Engineer: The target is an ArsR family transcriptional regulator from the Terrabacteria group: MDTTTFSALAEPNRLQIVELLMGGPLSVGDIAEQLSLKQPQASKHLRVLLEAGLVEVQAEANRRHYGLRMEPLREMDEWLDSYRRIWNERYDNLDRYLAFLQSDPKDNH

The starting nanobody, numbered sequentially rather than by an antibody scheme, is: QLQLVESGGGLVQAGGSMRLSCAASRNANLVWFGWHRQAPGKQRELVAKILYGYPTEADSVKGRFTISRDNTKNTVYLQMNSLKVEDTAVYYCAAREYGKSDLYWGQGTQVTVSS

Computed backbone of the complex, before any changes:
């Protein structure tokens, strides 16, 4: 798991930009308007996100749009999924043990 | 075409409360809602938004205004409490559909706060 992704998202405005871009690509002006940021602020945050690999520039007619890159988010999902598997294994093991304790061995033949 | 229809504006005394409503004309995959206002001679400003269900109010109205959404009615509300004369403005609802860059805008509703 690359800590660069977490560092880039550890700022509230950058987190909101990423959440906004989940709905599709936007220009810096759109982002600034929808998050109530000044354009220079939005541009600085987008630069950080771009350098972290969380966004990419997408061509559109006469405007520069920023889109979300899914690969870092996919890696984060896989990292979280590993914890969910550990949690599920612990819960399943407890269930089997409790079922064993409640069963009568003579009746299980 | 998606249409946004605001209602609930009007005249209110300072210290009073008012609730604005914004109804969407169809069930669309709307990922962002915003309430903006524009006072005479001033620029339009965002006062509250919902992004994927998370409400945020601007600092200038925090603690006084609350944005909320009723998903079953495709309606977004702005509850305005402790109103001040400086809250006098035309209030506009806006929304963004998934996959689109541009906002849909309502026609606006006048809110007038008298002392």
């Amino acid at each position: 798991m690359d800590t660069t992704t977490f560092s880039a998202l550890a700022e509230p405005n950058r987190l909101q930009i990423v959440e906004l871009l989940m709905g599709g690509p936007l220009s810096v002006g759109d982002i600034a308007e929808q998050l109530s940021l000044k354009q220079p602020q939005a541009s600085k945050h987008l630069r950080v996100l771009l350098e972290a690999g969380l966004v990419e520039v997408q061509a559109e007619a006469n405007r520069r749009h920023y889109g979300l890159r899914m690969e870092p988010l996919r890696e984060m999902d896989e990292w979280l999924d590993s914890y969910r598997r550990i949690w599920n294994e612990r819960y399943d093991n407890l269930d089997r043990y409790l079922a064993f304790l409640q069963s009568d061995p003579k009746d299980n033949h | 075409q998606l249409q946004l229809v605001e209602s609930g504006g009007g005249l209110v005394q300072a210290g009073g409360s008012m609730r604005l409503s914004c109804a969407a004309s169809r069930n669309a995959n709307l990922v962002w809602f915003g309430w903006h206002r524009q006072a005479p001679g001033k620029q339009r400003e965002l006062v509250a938004k919902i992004l994927y269900g998370y409400p945020t109010e601007a600092d200038s109205v925090k603690g006084r205004f609350t944005i909320s959404r009723d998903n079953t009615k495709n309606t977004v509300y702005l509850q305005m409490n402790s109103l001040k004369v400086e809250d006098t403005a035309v209030y506009y609802c806006a929304a963004r559909e998934y996959g689109k860059s541009d906002l849909y805008w309502g026609q606006g509703t006048q809110v007038t706060v008298s002392s």

Analyst: All structures and binding effects here are computed predictions, untested by experiment.

Engineer: What does p.Val31Ile/p.Tyr52Leu do? Binder Val31 in CDR1 has no steady contact, while Tyr52 in CDR2 rests on target Glu19 and Met22 and hydrogen-bonds to the Gly23 backbone.

Analyst: It comes out ahead in the prediction and becomes the parent for further edits. Ile31 reaches target Leu20, Met22 and Gly23, while Leu52 keeps only Glu19. Isoleucine's extra carbon may improve nonpolar packing, though neither edit is isolated.

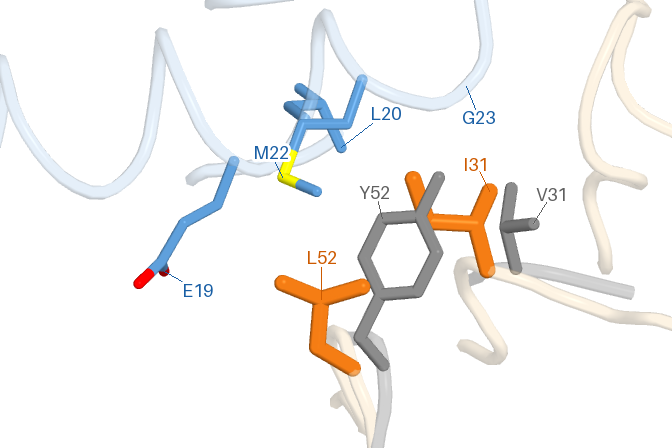
Binder edits p.Val31Ile/p.Tyr52Leu, with old side chains gray and new ones orange, beside target Glu19, Leu20, Met22 and Gly23 in blue. These views use one predicted model apiece and draw its polar contacts as dashes; the text counts only contacts that most of the models share.

Engineer: And p.Leu52Val/p.Leu103Ile? Binder Leu52 touches target Glu19, and Leu103 in CDR3 lies against target Gln34.

Analyst: This is predicted to impair binding severely, with no reliable bound arrangement. Both replacements branch nearer the backbone, which may spoil the fit.

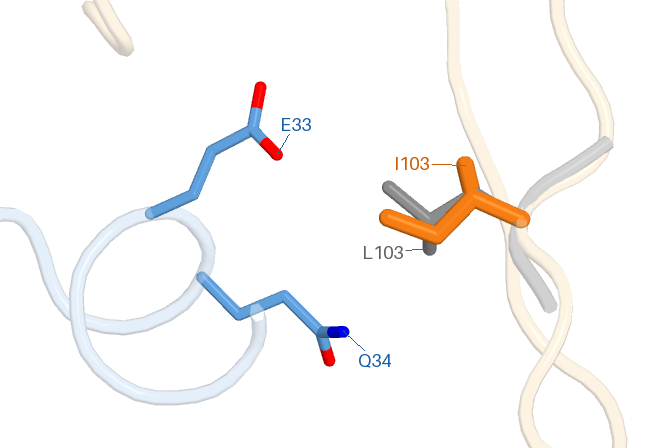
Binder edit p.Leu103Ile beside target Glu33 and Gln34.

Engineer: What about p.Leu52Glu/p.Lys100Arg? Binder Leu52 meets target Glu19, while Lys100 only grazes target Gly23.

Analyst: It comes out behind in the prediction. Binder Arg100 and Arg96 gain hydrogen bonds to the target's Gly23 backbone, but Glu52 has no steady contact. Binder Arg44 loses its salt bridge to target Glu33, and Lys49 its bond to target Gln16. Repulsion between Glu52 and target Glu19 may contribute.

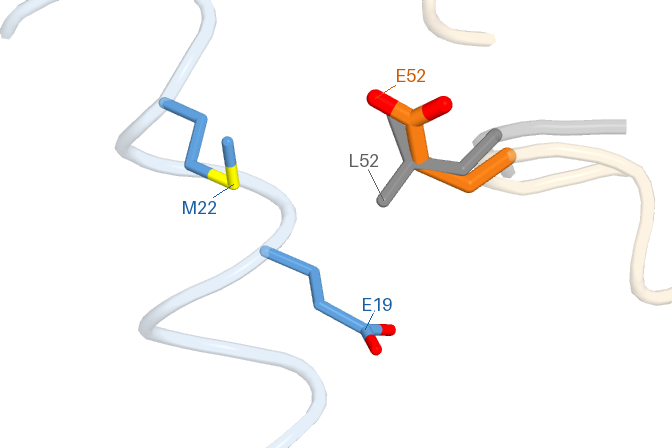
Binder edit p.Leu52Glu near target Glu19 and Met22.

Engineer: Next is p.Arg96Tyr/p.Ser101Thr, in CDR3. Arg96 hydrogen-bonds to the target's Leu20 backbone and leans on Leu26; Ser101 bonds to the target's Pro25 backbone.

Analyst: The pair falls far behind in the prediction, and its placement is uncertain. Tyrosine probably cannot reproduce arginine's hydrogen bonding to backbone carbonyls, although threonine could also cost something.

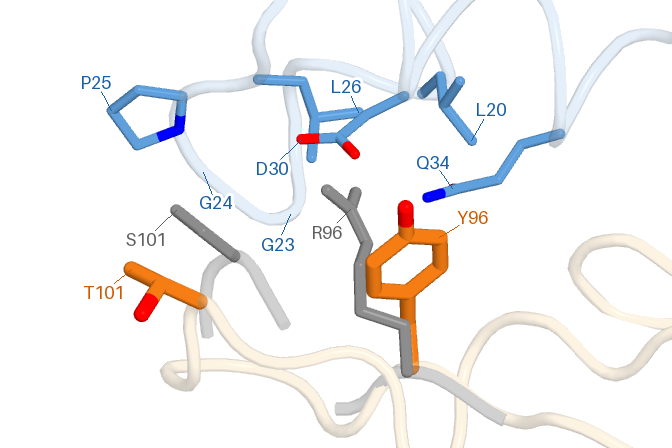
Binder edits p.Arg96Tyr/p.Ser101Thr overlaid on the parent's pose, near target Leu20, Pro25 and Leu26.

Engineer: How does p.Tyr98Phe/p.Gly99Asn fare? Binder Tyr98 rests on target Gly23, and Gly99 bonds to that residue backbone to backbone.

Analyst: Binding is predicted to be greatly impaired, and no dependable complex emerges. The loop may need glycine's flexibility or tyrosine's hydroxyl; this step cannot separate them.

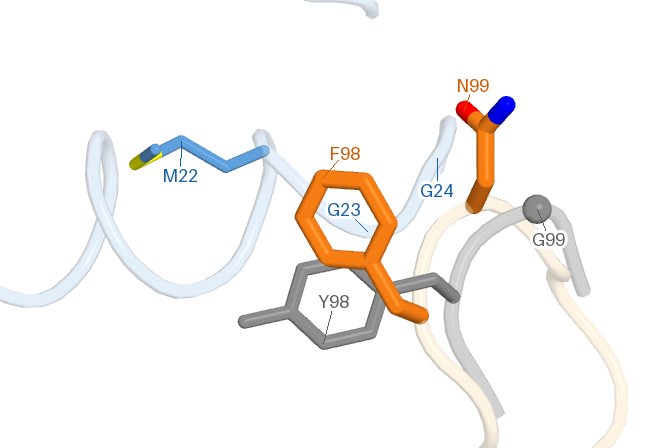
Binder edits p.Tyr98Phe/p.Gly99Asn overlaid on the parent's pose, near target Met22, Gly23 and Gly24.

Engineer: Consider p.Ile31Val/p.Phe33Trp/p.Leu52Asn/p.Gly53Ser. Binder Ile31 covers target Leu20, Met22 and Gly23, and Leu52 meets target Glu19. The other two lack steady contacts.

Analyst: It comes out about level in the prediction, so the parent stays. Val31 and Asn52 only brush the target, and Trp33 and Ser53 stay clear. Binder Leu46 and Lys49 lose their interactions with target Ser36 and Gln16, while Arg96 gains a bond to the target's Gly23 backbone. That gain may compensate, and Ile31 and Leu52 appear replaceable in this combination.

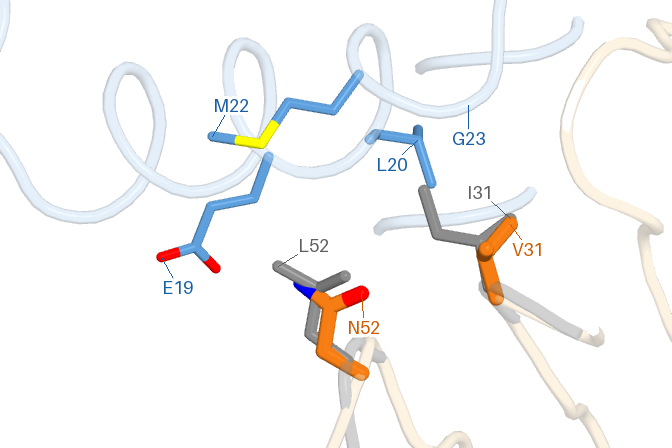
Binder edits p.Ile31Val/p.Leu52Asn beside target Glu19, Leu20, Met22 and Gly23.

Engineer: What of p.Leu52Val/p.Arg96Tyr/p.Glu97Gly/p.Ser101Met? Binder Leu52 touches target Glu19, and Glu97 skims target Gly23. Binder Arg96 and Ser101 bond to the target backbone at Leu20 and Pro25.

Analyst: The prediction puts it far behind, without a trustworthy pose. Removing both side chains that bond to the backbone is a plausible cause, and glycine may loosen the loop.

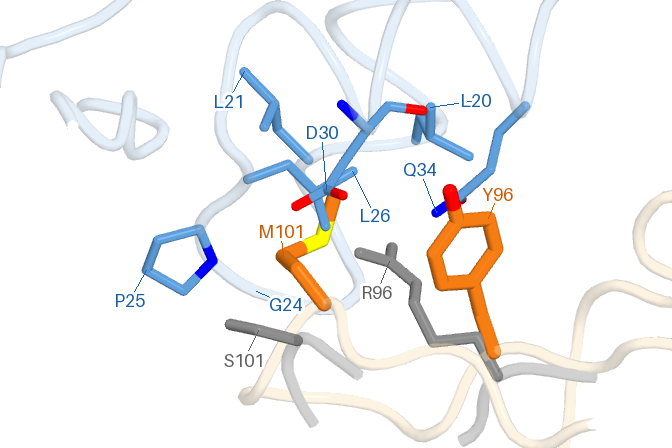
Binder edits p.Arg96Tyr/p.Ser101Met overlaid on the parent's pose, near target Leu20, Pro25 and Leu26.

Engineer: And p.Ile31Pro/p.Leu52Lys? The old isoleucine contacts target Leu20, Met22 and Gly23, and the leucine target Glu19.

Analyst: These edits are predicted to impair binding sharply, leaving the contacts unresolved. Lysine could in principle pair with target Glu19, but proline restricts the backbone and may distort CDR1.

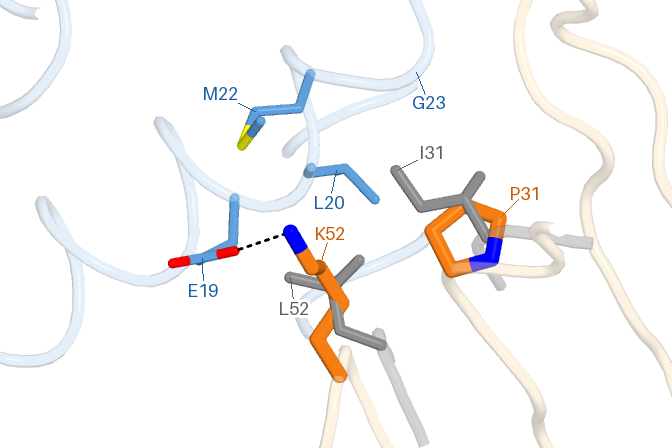
Binder edits p.Ile31Pro/p.Leu52Lys beside target Glu19, Leu20, Met22 and Gly23.

Engineer: What happens with p.Lys49Thr/p.Glu97His? Binder Lys49 hydrogen-bonds to target Gln16, while Glu97 just reaches target Gly23.

Analyst: It lands far behind in the prediction, with no settled pose. Threonine is probably too short for that bond, but the level variant also loses it, so the bond alone is an incomplete explanation.

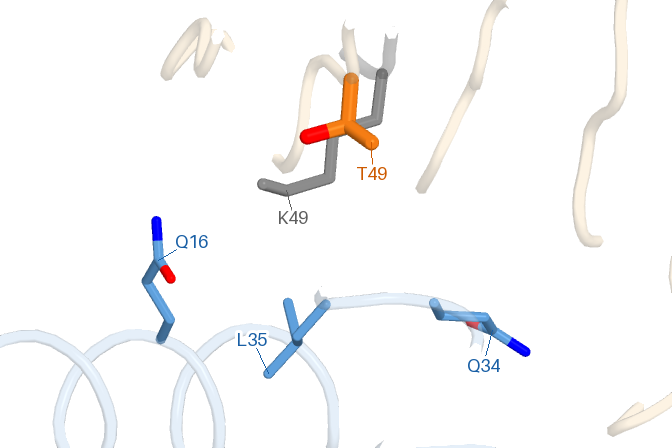
Binder edit p.Lys49Thr near target Gln16, Gln34 and Leu35.

Engineer: Take p.Arg96Lys/p.Tyr98Leu. Binder Arg96 engages the target's Leu20 backbone and Leu26, and Tyr98 sits against target Gly23.

Analyst: A large impairment of binding is predicted, and the nanobody cannot be placed reliably. Lysine keeps the charge, which suggests that arginine's flat, hydrogen-bonding tip, tyrosine's ring, or both matter.

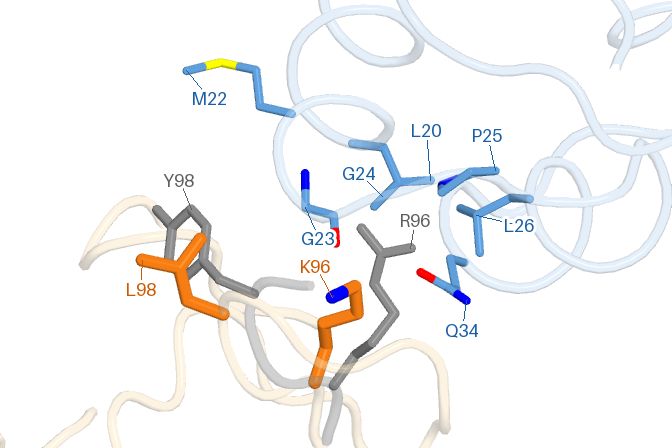
Binder edits p.Arg96Lys/p.Tyr98Leu overlaid on the parent's pose, near target Leu20, Gly23 and Leu26.

Engineer: How about p.Lys100Arg/p.Asp102Ser? Binder Lys100 grazes target Gly23, and Asp102 has no steady contact.

Analyst: This step is predicted to improve binding and becomes the parent. Arg100 still only grazes, and Ser102 stays clear. Binder Arg96 gains a bond to the target's Gly23 backbone, while Ser101 loses its bond to target Pro25. The loop may settle differently, or removing a negative charge may suit this acidic site.

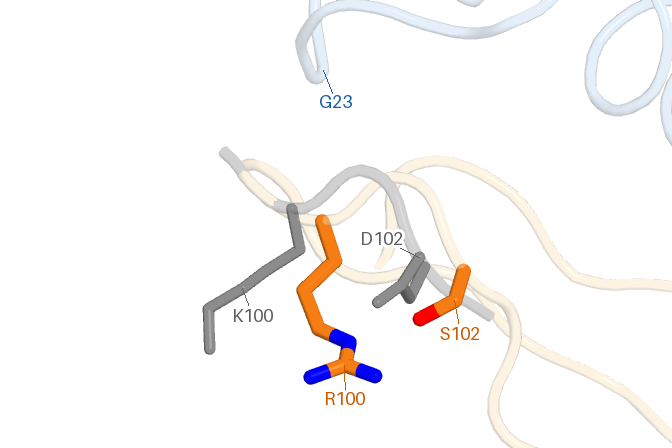
Binder edits p.Lys100Arg/p.Asp102Ser with target Gly23.

Engineer: Then p.Leu52Ile/p.Glu97Thr/p.Arg100Trp/p.Ser101Asp? Binder Leu52 meets target Glu19, Glu97 and Arg100 skim target Gly23, and Ser101 brushes target Pro25, Leu26, Asp30 and Gln34.

Analyst: It comes out far behind in the prediction. Ile52 and Thr97 keep similar contacts, and Trp100 spreads over target Pro25, Gln58, Glu60 and His65. Asp101 forms a salt bridge with target Arg63 and a hydrogen bond with His65, but approaches target Asp30. Binder Leu103 also leaves target Gln34. Charge repulsion and lost packing may outweigh the additions.

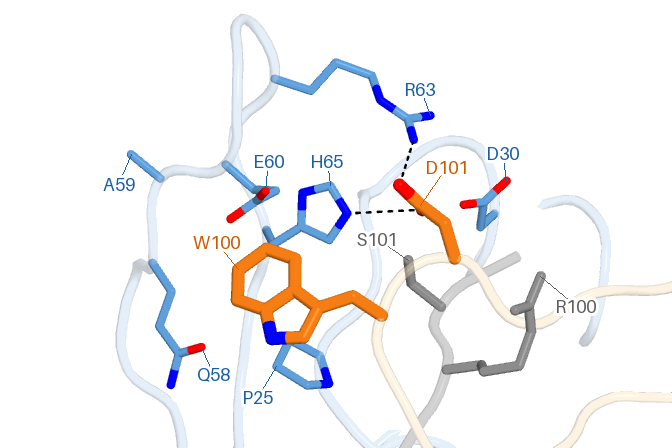
Binder edits p.Arg100Trp/p.Ser101Asp, with the parent overlaid on the new pose, near target Pro25, Asp30, Glu60, Arg63 and His65.

Engineer: What does p.Leu30Phe/p.Phe33Met/p.Gly53Glu/p.Tyr54Thr do? None of these CDR1 and CDR2 residues steadily touches the target.

Analyst: It comes out ahead in the prediction and is carried forward as the parent. The replacements make no steady contact either. The backbone of binder Ser101 now bonds to target Gln34, Leu103 gains target Glu33, and Trp32 loses target Leu20. Indirect loop adjustment is possible, but the contacts give no clear explanation.

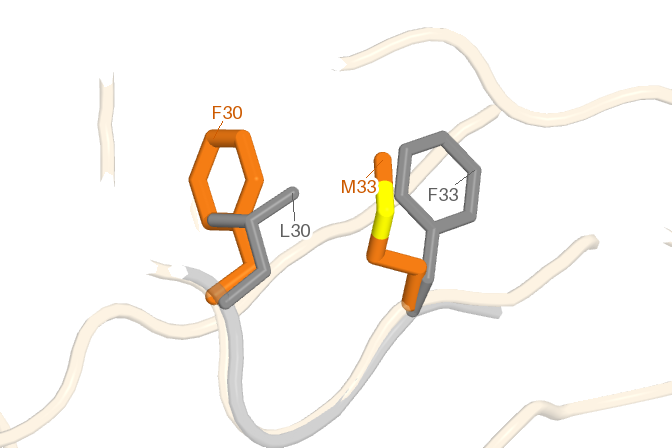
Binder edits p.Leu30Phe/p.Phe33Met, with no target residue near enough to draw.

Engineer: And p.Gly99Ser/p.Ser101Tyr? Both old residues hydrogen-bond through their backbones, to target Gly23 and Gln34 respectively.

Analyst: Together they are predicted to impair binding heavily. Ser99 keeps its backbone bond, while Tyr101 lies on target Pro25 and bonds to Glu60. Packing shifts elsewhere: binder Ile31 trades target Leu20 for Gly23, Trp32 regains target Leu20, and Arg96 and Leu103 lose packing against target Gly23 and Glu33. The bulky ring may displace CDR3, though losing glycine could also strain it.

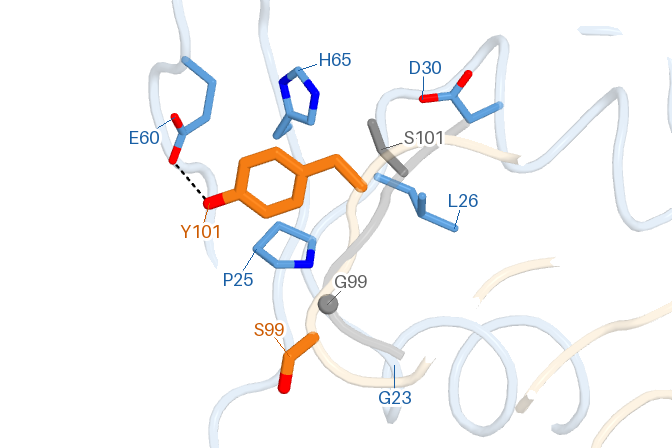
Binder edits p.Gly99Ser/p.Ser101Tyr near target Gly23, Pro25 and Glu60.

Engineer: Next is p.Arg96Pro/p.Leu103Glu. Binder Arg96 now bonds to the target backbone at Leu20, Gly23 and Gly24, and Leu103 rests on target Glu33 and Gln34.

Analyst: That finishes far behind in the prediction, with no credible complex. Proline cannot donate those hydrogen bonds, and glutamate would probably repel target Glu33.

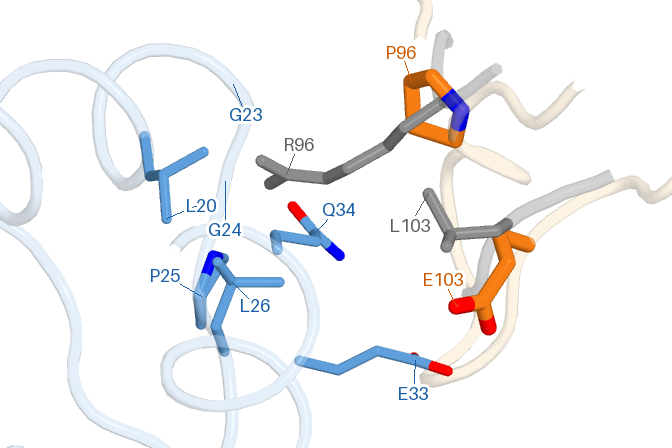
Binder edits p.Arg96Pro/p.Leu103Glu overlaid on the parent's pose, near target Leu20, Gly23, Gly24, Glu33 and Gln34.

Engineer: What about p.Ile31Leu/p.Leu51Phe/p.Leu52Val/p.Ser101Asp? Binder Ile31 touches target Leu20 and Met22; Leu51, target Gln16, Glu19 and Leu20; and Leu52, target Glu19. Ser101's backbone bonds to target Gln34.

Analyst: Predicted binding is strongly impaired. Leu31 keeps only target Met22, Phe51 meets target Glu19 and Met22, Val52 disengages, and Asp101 makes glancing contacts, including target Asp30. Binder His36 replaces Trp32 in bonding to the target's Gln34 backbone, Leu46 leaves target Ser36, and Lys49 touches target Gln16 without bonding. The altered shapes may shift how the nanobody sits.

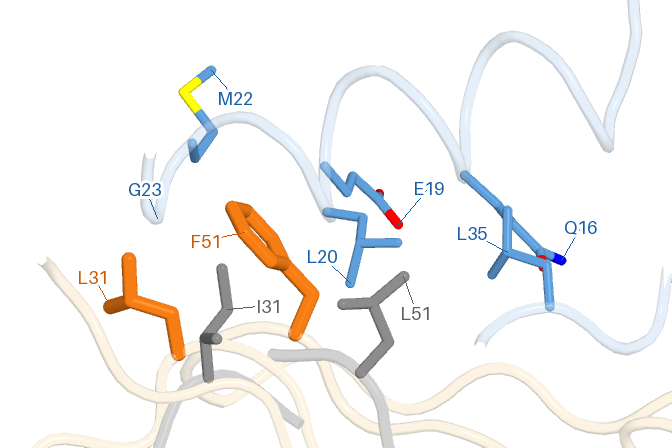
Binder edits p.Ile31Leu/p.Leu51Phe beside target Gln16, Glu19, Leu20 and Met22.

Engineer: How does p.Trp32Gln/p.Leu103His fare? Binder Trp32 lies against target Gln34 and bonds to its backbone, while Leu103 meets target Glu33 and Gln34.

Analyst: It trails far behind in the prediction, and no pose is convincing. The more polar replacements probably cannot supply the same packing around target Gln34.

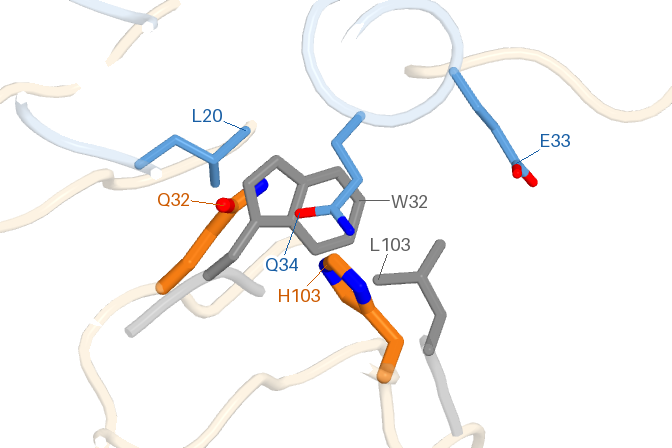
Binder edits p.Trp32Gln/p.Leu103His near target Leu20, Glu33 and Gln34.

Engineer: And p.Trp32Val/p.Leu51Gln/p.Arg100Ser/p.Leu103Tyr? Binder Trp32 and Leu103 contact target Gln34, Leu51 covers target Gln16, Glu19 and Leu20, and Arg100 skims target Gly23 and Leu26.

Analyst: This is predicted to impair binding greatly, with no dependable placement. Valine lacks tryptophan's broad ring and hydrogen-bond donor, and glutamine may suit target Leu20 poorly, but no single edit can be blamed.

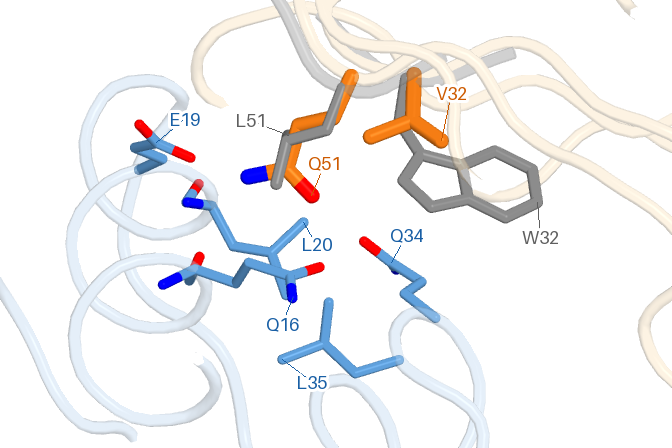
Binder edits p.Trp32Val/p.Leu51Gln overlaid on the parent's pose, near target Gln16, Glu19, Leu20 and Gln34.

Engineer: Which design is best overall?

Analyst: The parent carrying p.Leu30Phe/p.Val31Ile/p.Phe33Met/p.Tyr52Leu/p.Gly53Glu/p.Tyr54Thr/p.Lys100Arg/p.Asp102Ser comes out far ahead of the start in the prediction, with moderate confidence in its interface. Its sequence is: QLQLVESGGGLVQAGGSMRLSCAASRNANFIWMGWHRQAPGKQRELVAKILLETPTEADSVKGRFTISRDNTKNTVYLQMNSLKVEDTAVYYCAAREYGRSSLYWGQGTQVTVSS

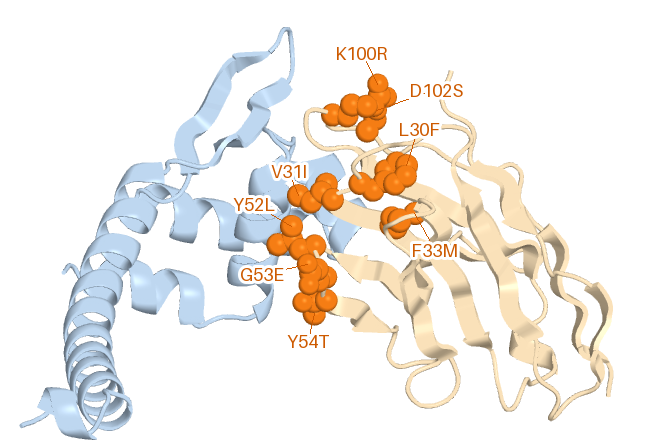
The final complex, with the target pale blue, the binder pale orange and side chains that differ from the start as orange spheres.

Engineer: What does this target want from a binder?

Analyst: The predictions favor hydrogen bonds to its backbone at Leu20, Gly23 and Gly24, supplied by binder Arg96 and supported by aromatic Tyr98 and flexible Gly99. They favor nonpolar packing against the neighboring helices: binder Ile31, Leu51 and Leu52 around target Glu19 to Met22, with some latitude at 31 and 52, and Trp32 and Leu103 at target Gln34. Binder Leu46 meets target Ser36, while positively charged Arg44 and Lys49 pair with target Glu33 and Gln16.

The predicted gains come from edits around this core, while keeping a small serine at binder position 101. Since every step combines edits, individual preferences remain inferences. Still, the predictions argue against replacing binder Arg96, Trp32, Gly99 or Leu103, adding bulk at 101, or placing acidic side chains beside target Glu19, Asp30 or Glu33.